Substitutions in a minibinder against a Cellvibrionales SIS domain-containing protein

Target, an SIS domain-containing protein from Cellvibrionales: MDRILYKFFEHIVKSSMILGDSFSDSIQVATEIVANALLTGNTIFTAGQGNSSALAQLLTHNLALGTQIDRPGFPSLNLSQMVCGFTNDCNAKVLLTHAKSSDILFLLSRGASNTNLVQFVEAGVQRDLRIILVAYKDDAMLIEHLRPRDLCLDLSRFESRVLSQLHLQIIESLSQLVDHVILGEN

Starting 70-residue binder: SQEEQAKQLEALVEEFTDTAADIFEEMDKDKDSDISPEEFKEAAEIVLEQWQALLDFLQQLIEQQEAAQQ

A model of the two together, with the target as the first chain:
């Protein structure tokens, strides 16, 4: 029996429980921000750093196609999947071109003030988007741009090896809660 | 790459699924744990569901990319 593997799974599960206990209020606020934007006809733009790029794409997928309920798609676009020309590269110019005031910019950072995410945050502020930033260590260059109406979920207390799981938990929780707020009160 | 991420996740899902019962039994014997075996099992099942959802999505994304290249 590999004790390193057992400790890794234990660490993942315990970190997931800590996230649920410590960030439930912030996740509920994120849910309200996203749901209100969708109800007013706004779009949710998503982006993620490194391995979290796929997690941001999953959030767009869940909003656009649904996960459990067959319902009309909610408007969401992932910035790495929006192409300028033939590439899948995203840049802040794509956001500046397509985003409208009061759209939501949802960002998954893995720390160290990633240059592409800084450009997205700057563009989001310029277009008067509301920003939801899932931040990590050394993200001062992202966080300093946030306004009082923006939301920051700072995961710096966690070790980097669990970060992908925590992003996934936030994404899946948000997807389910947004559907509940918009549809489940029927 | 997304292919590497999917392969790593698939291996983790299989290993976690195979070892989950053993982990639960070891925690049940550990009276010093701050987390009850029942709480751990419940959270672990949620984690596995989330991992499976991500794995399914990654596999769909890879299939779409391969189809677009043909």
């Amino acid at each position: 029996m590999d004790r390193i593997l057992y400790k890794f799974f234990e660490h993942i599960v315990k970190s997931s429980m800590i996230l649920g206990d410590s960030f439930s209020d912030s996740i509920q606020v994120a849910t309200e921000i996203v749901a209100n934007a969708l109800l007013t006809g706004n779009t949710i733009f998503t982006a993620g750093q490194g391995n979290s790029s796929a997690l941001a794409q999953l959030l767009t997928h869940n909003l656009a196609l649904g996960t459990q309920i067959d319902r009309p798609g909610f408007p969401s676009l992932n910035l790495s999947q929006m192409v300028c020309g033939f590439t899948n590269d995203c840049n802040a110019k794509v956001l500046l071109t397509h985003a409208k005031s009061s759209d939501i910019l949802f960002l998954l950072s893995r720390g160290a003030s990633n240059t592409n995410l800084v450009q997205f945050v700057e563009a989001g502020v310029q277009r008067d988007l509301r920003i939801i930033l899932v931040a990590y260590k050394d993200d001062a260059m992202l966080i300093e741009h946030l306004r009082p109406r923006d939301l920051c979920l700072d995961l710096s207390r966690f070790e980097s090896r669990v970060l992908s799981q925590l992003h996934l938990q936030i994404i899946e929780s948000l997807s389910q809660l947004v559907d509940h707020v918009i549809l489940g009160e029927n | 790459s997304q292919e590497e991420q999917a392969k790593q996740l698939e291996a983790l899902v299989e290993e976690f699924t195979d070892t989950a019962a053993d982990i639960f039994e070891e925690m049940d014997k550990d009276k010093d744990s701050d987390i009850s075996p029942e709480e751990f099992k419940e959270a672990a099942e949620i984690v596995l569901e989330q991992w499976q959802a991500l794995l399914d999505f990654l596999q769909q994304l890879i299939e779409q990319q391969e189809a677009a290249q043909q």

All structures and outcomes below came from a structural model, so they are predictions that no experiment has verified.

The first step evaluated A53R+L54Y, which was predicted to help binding. The binder's A53 had only grazed the target's E172, whereas the long, positive arginine formed a salt bridge with it. At binder position 54, tyrosine kept leucine's contacts with target L55 and L168 and traded L58 for A54. Either change could have supplied the gain, and both entered the baseline, the best design so far.

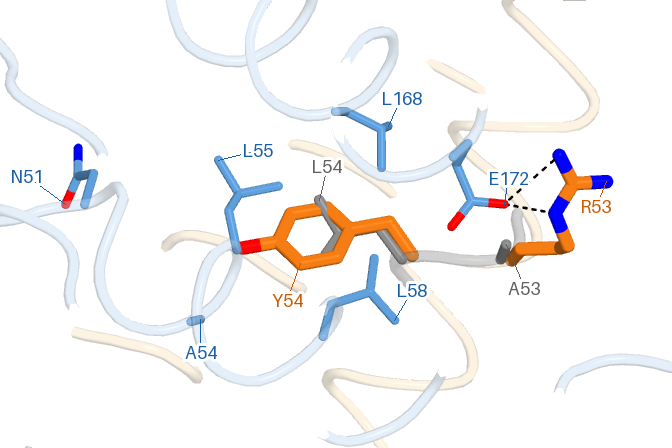
L54Y and A53R near target A54, L55, L168 and E172, with old side chains gray, new ones orange and target residues blue. In every panel, a dashed line is a polar contact in that particular model; only those that persist from model to model count as bonds in the text.

The computed outcome of E26R+E63A was an essentially unchanged complex. Binder residue 26 lay against target Y6 with either charge, suggesting that the contact relied on the side chain's carbon stretch. Residue 63 had no lasting contact in either form. The baseline stayed.

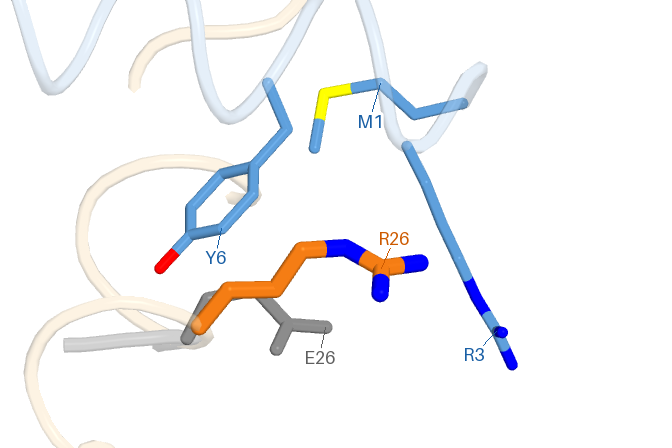
E26R beside target M1, R3 and Y6.

Given D22G+D30M, the model expected greatly diminished binding. Methionine removed a like-charge pairing between binder D30 and target E10, but glycine gave up the contact of binder D22 with target Y6. The pose shifted, and binder L12 and T19 lost target F8 and M1, respectively. Glycine may also have loosened the first helix. Neither substitution was kept.

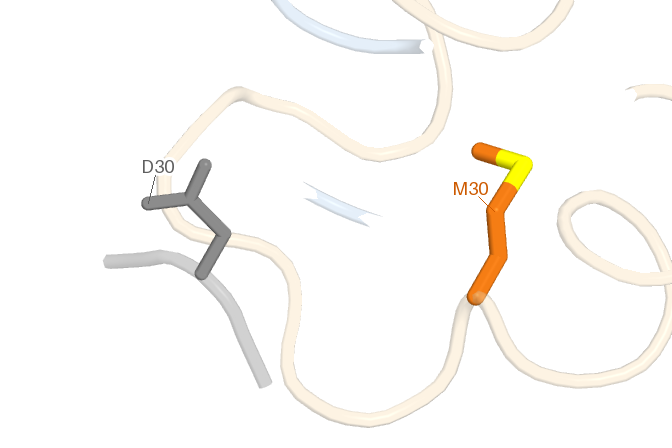
D30M, with the old binder laid onto the new pose and no target residue close enough to draw.

By the model's reckoning, Y54L+F57I was a far weaker binder than the baseline. The binder's F57 had rested against target Q57, L58 and H61, and the variant could no longer be placed reliably. Leucine at 54 had been workable in the starting design, so suspicion fell on the shorter, branched isoleucine, though it was not tested alone.

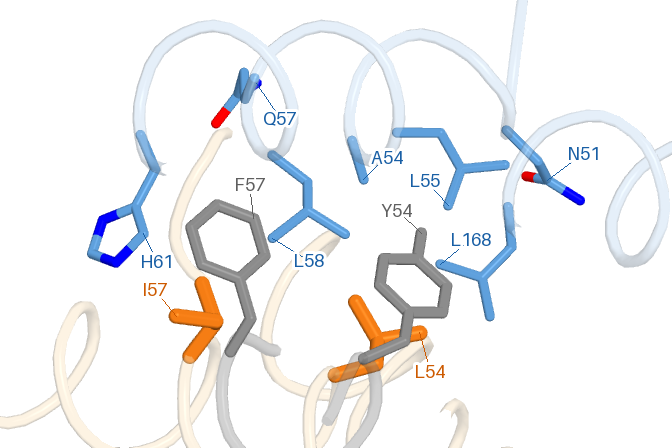
F57I and Y54L near target A54, L55, Q57, L58, H61 and L168.

Predicted binding with E26L+A43G stayed level. Binder L26 touched target M1 as well as Y6, while G43 lost alanine's contact with target M17 and only brushed V13. The binder's loop gained a salt bridge from D30 to target R3 and a hydrogen bond from S33 to target E10. Gains and losses may have cancelled, and the baseline stood.

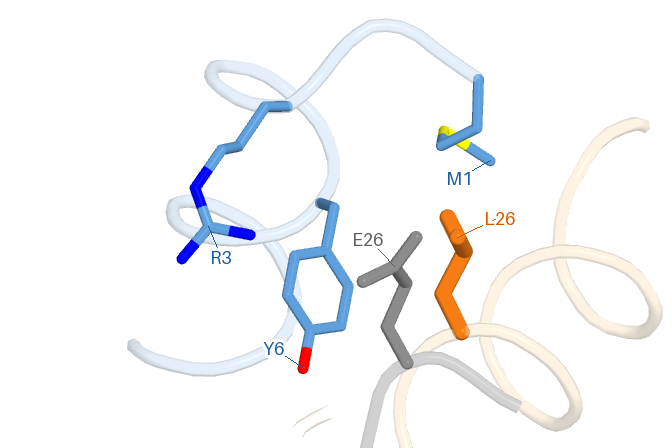
E26L beside target M1, R3 and Y6.

When Q5P+F16Y was introduced, the modelled complex was far weaker, with no dependable pose. Binder Q5 had touched target N51, and binder F16 had met target F9. Proline could have disrupted the first helix, or tyrosine's hydroxyl could have been awkward in a nonpolar contact. Both were dropped.

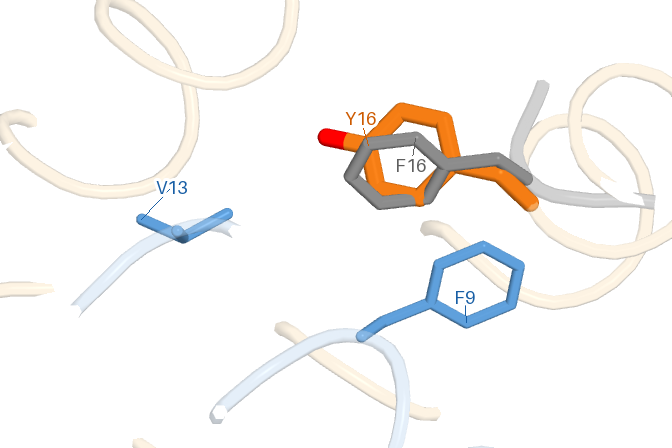
F16Y beside target F9 and V13.

Binding was next evaluated for Q5M+F16L, which hurt it in the prediction. Binder M5 only skimmed target N51 and A54, although L16 kept target F9 and added L5. Binder A44 gained target F9, but E15 lost it and T19 lost target M1. The first helix may have sat less well, and the pair was set aside.

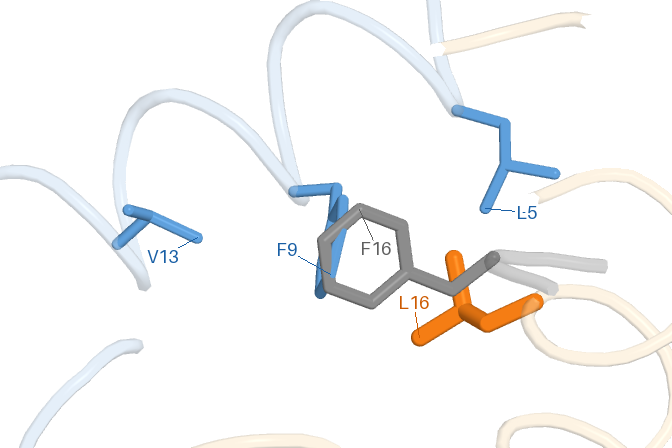
F16L beside target L5, F9 and V13.

The predicted outcome of F40I+F57A was a strongly destabilized complex, whose arrangement was uncertain. The binder's F40 had covered target E10 and V13, and its F57 had covered target Q57, L58 and H61. Removing both rings probably cost too much buried surface, so the baseline remained.

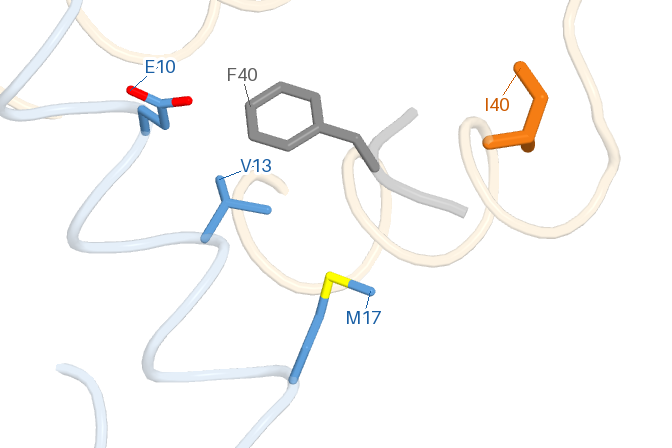
F40I near target E10, V13 and M17, with the variant laid onto the earlier pose.

Given A43E+F57N, the model expected much poorer binding. Binder E43 kept target M17, added V13 and hydrogen-bonded to S16, and binder D34 gained a salt bridge with target K14. However, the small, polar N57 retained only target L58, losing Q57 and H61. That loss, or the cost of partly burying glutamate, plausibly outweighed the new bonds. Neither change was retained.

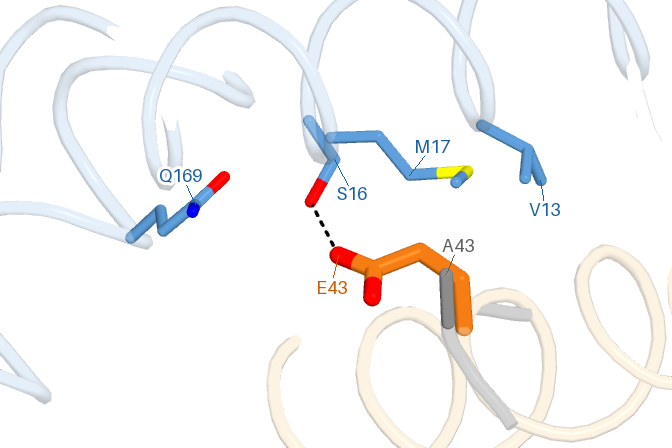
A43E beside target V13, S16, M17 and Q169.

The model rated A44D+R53K+F57G+L61Y a far weaker binder than the baseline and could not settle on a pose. In the binder, a charge replaced A44 beside target V13, lysine replaced the arginine paired with target E172, the ring at 57 vanished, and a bulky ring replaced the lightly engaged L61. No single cause could be separated, and all were discarded.

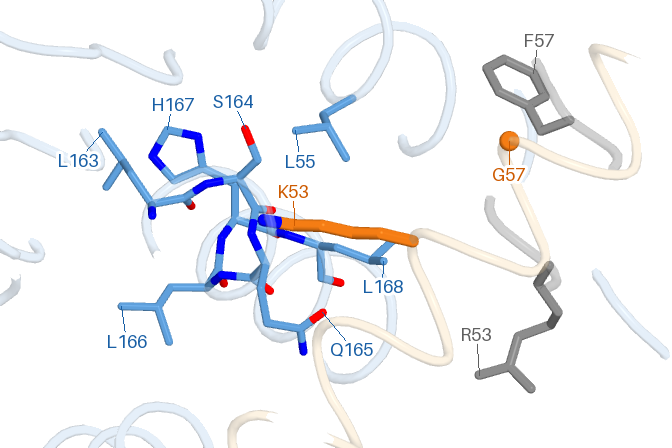
F57G and R53K with target L55 and L163 through L168, the variant laid onto the earlier pose.

Computed binding with I35L+R53W+Y54A+L61V dropped sharply, leaving no trustworthy placement. Tryptophan could not replace the binder's salt bridge to target E172, and alanine offered little to target L55 and L168. Binder I35, which had touched target K14 and M17, changed shape too, as did the peripheral L61. The baseline was unchanged.

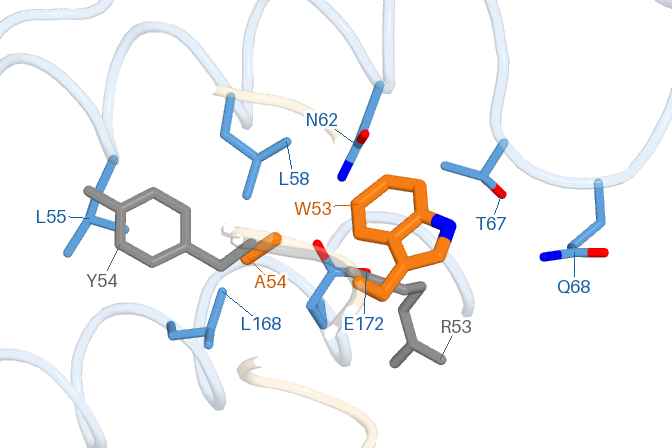
Y54A and R53W near target L55, L58, L168 and E172.

When R53S+Y54F was introduced, the predicted complex was much weaker and its geometry unresolved. The binder lost the charge facing target E172 and its tyrosine hydroxyl. The starting design had docked without either, so the contacts did not fully explain a loss this large. The pair was not adopted.

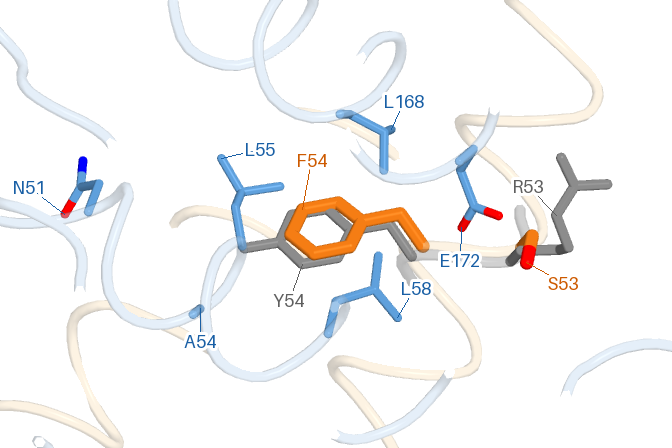
Y54F and R53S near target A54, L55, L168 and E172.

Evaluation of Q5M+F16L+E25D+V47I indicated that it hurt predicted binding. Binder M5 and L16 kept target N51 and F9, respectively, D25 stayed off the interface, and I47 added target V13 to Q165. As in the earlier Q5M+F16L step, binder E15 lost target F9 and T19 lost target M1, hinting that the shared pair was responsible. The baseline held.

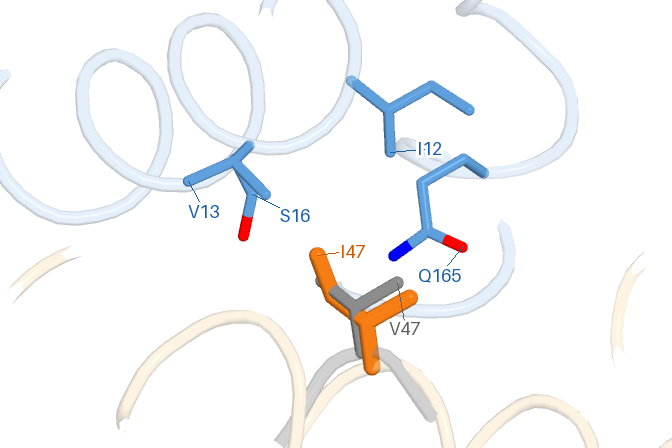
V47I beside target I12, V13, S16 and Q165.

The modelled outcome of D22S+F40D was severe destabilization, without a credible docking arrangement. Aspartate put a negative charge where the binder's ring had met the target's nonpolar V13 and acidic E10, a likely mismatch with both. Serine also shortened the binder residue that had touched target Y6. Neither went forward.

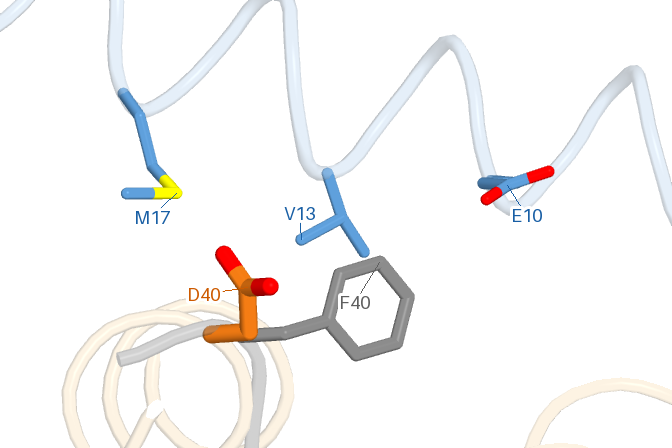
F40D beside target E10, V13 and M17.

Given Q50Y+F57Q, the model expected greatly reduced binding and offered no firm pose. Binder Q50 had hydrogen-bonded to target Q165 while fitting against L168, Q169 and E172, a space that a rigid tyrosine might not suit. The binder also lost its ring at 57 again. The baseline stayed.

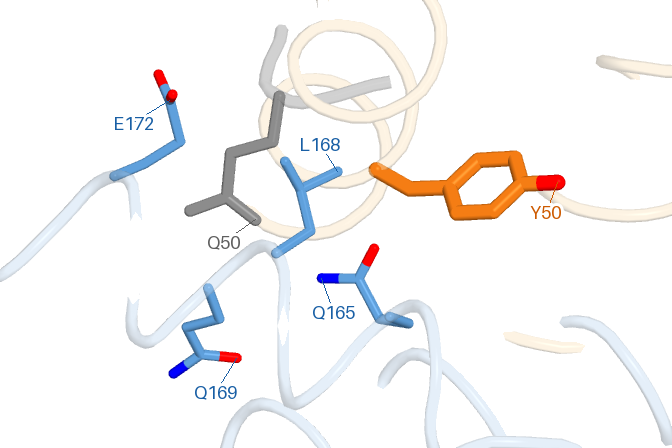
Q50Y near target Q165, L168, Q169 and E172, with the variant laid onto the earlier pose.

By the model's estimate, I35V+E39K+F40Y+Q50T bound far more weakly than the baseline, in no well-defined position. Valine shortened the binder's reach toward target K14 and M17, and threonine its reach toward target Q165 and L168. Binder residue 40 gained a hydroxyl near target V13, and residue 39 reversed charge near target M17. Any of these might have contributed, and none was kept.

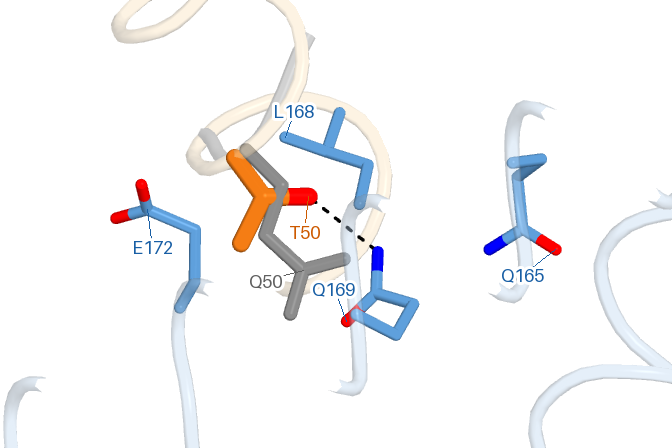
Q50T beside target Q165, L168, Q169 and E172.

Predicted binding with E3K+V47I rose. Binder residue 3 made no persistent contact before or after, while the larger I47 exchanged target Q165 for V13 and S16. Binder S33 gained a hydrogen bond to target E10 and binder E39 settled against target M17, although binder Q50 and W51 lost their hydrogen bonds to target Q165. Better nonpolar filling was a plausible cause, but E3K could have acted through overall charge. Both joined the baseline.

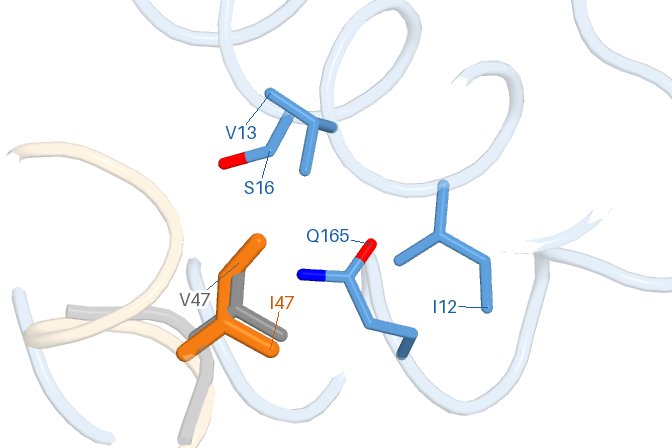
V47I beside target I12, V13, S16 and Q165.

When L12F+E15D+F16L+W51S was introduced, the modelled complex was tighter. Binder F12 kept target F8 and F9 and reached I12 and Q165, which the binder's W51 had been covering. The small S51 hydrogen-bonded to target Q165, so shrinking one side chain may have made room for the other. Binder D15 and L16 still touched target F9, though D15 lost L5, and binder I47 lost target V13 and S16. All four were carried forward, showing that F16L could be part of a predicted gain in different company.

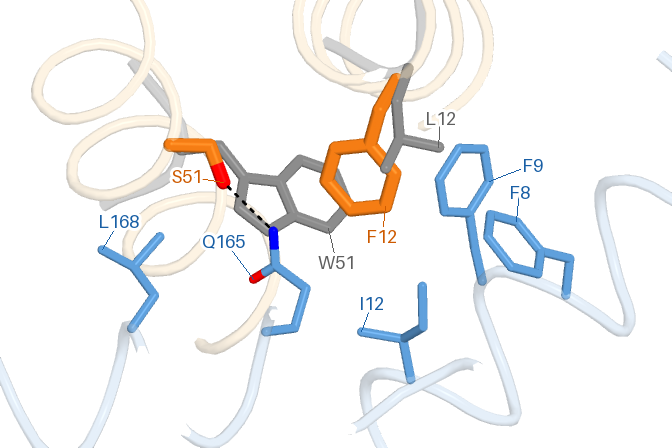
L12F and W51S near target F8, F9, I12, Q165 and L168.

That variant was the best overall, with a confidently modelled interface and far better predicted binding than the start. It carried E3K+L12F+E15D+F16L+V47I+W51S+A53R+L54Y.

Final sequence: SQKEQAKQLEAFVEDLTDTAADIFEEMDKDKDSDISPEEFKEAAEIILEQSQRYLDFLQQLIEQQEAAQQ

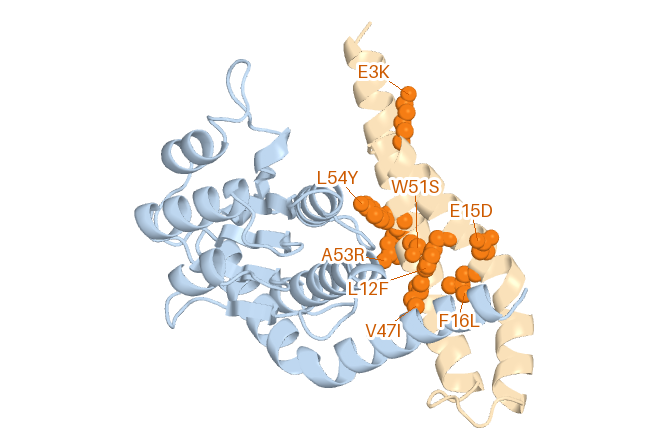
The whole final complex, with the target pale blue, the binder pale orange and side chains that differ from the start as orange spheres.

For this target, the predictions favored nonpolar cover over two patches. The target's F8, F9, I12 and V13 were met by binder F12, L16, I23 and F40, with I35 extending to target M17, and phenylalanine at 12 was favored alongside a small serine at 51. The target's A54, L55, Q57, L58, H61 and L168 were met by the binder's aromatic Y54 and F57. Around these patches, the model favored binder R53 opposite target E172, Q50 against target L168 and Q169, and S51 bonded to target Q165, with binder loop residues S33 and D34 pairing with target E10 and K14.

The predictions argued most consistently against replacing binder F57 or F40. Large losses also accompanied every replacement of binder Q50, R53, Y54 or D22, and proline in the first helix. Each step changed several residues, so these warnings were inferences from combinations. Binder positions 26 and 63 appeared tolerant, and extra polar bonds did not appear to make up for lost aromatic packing.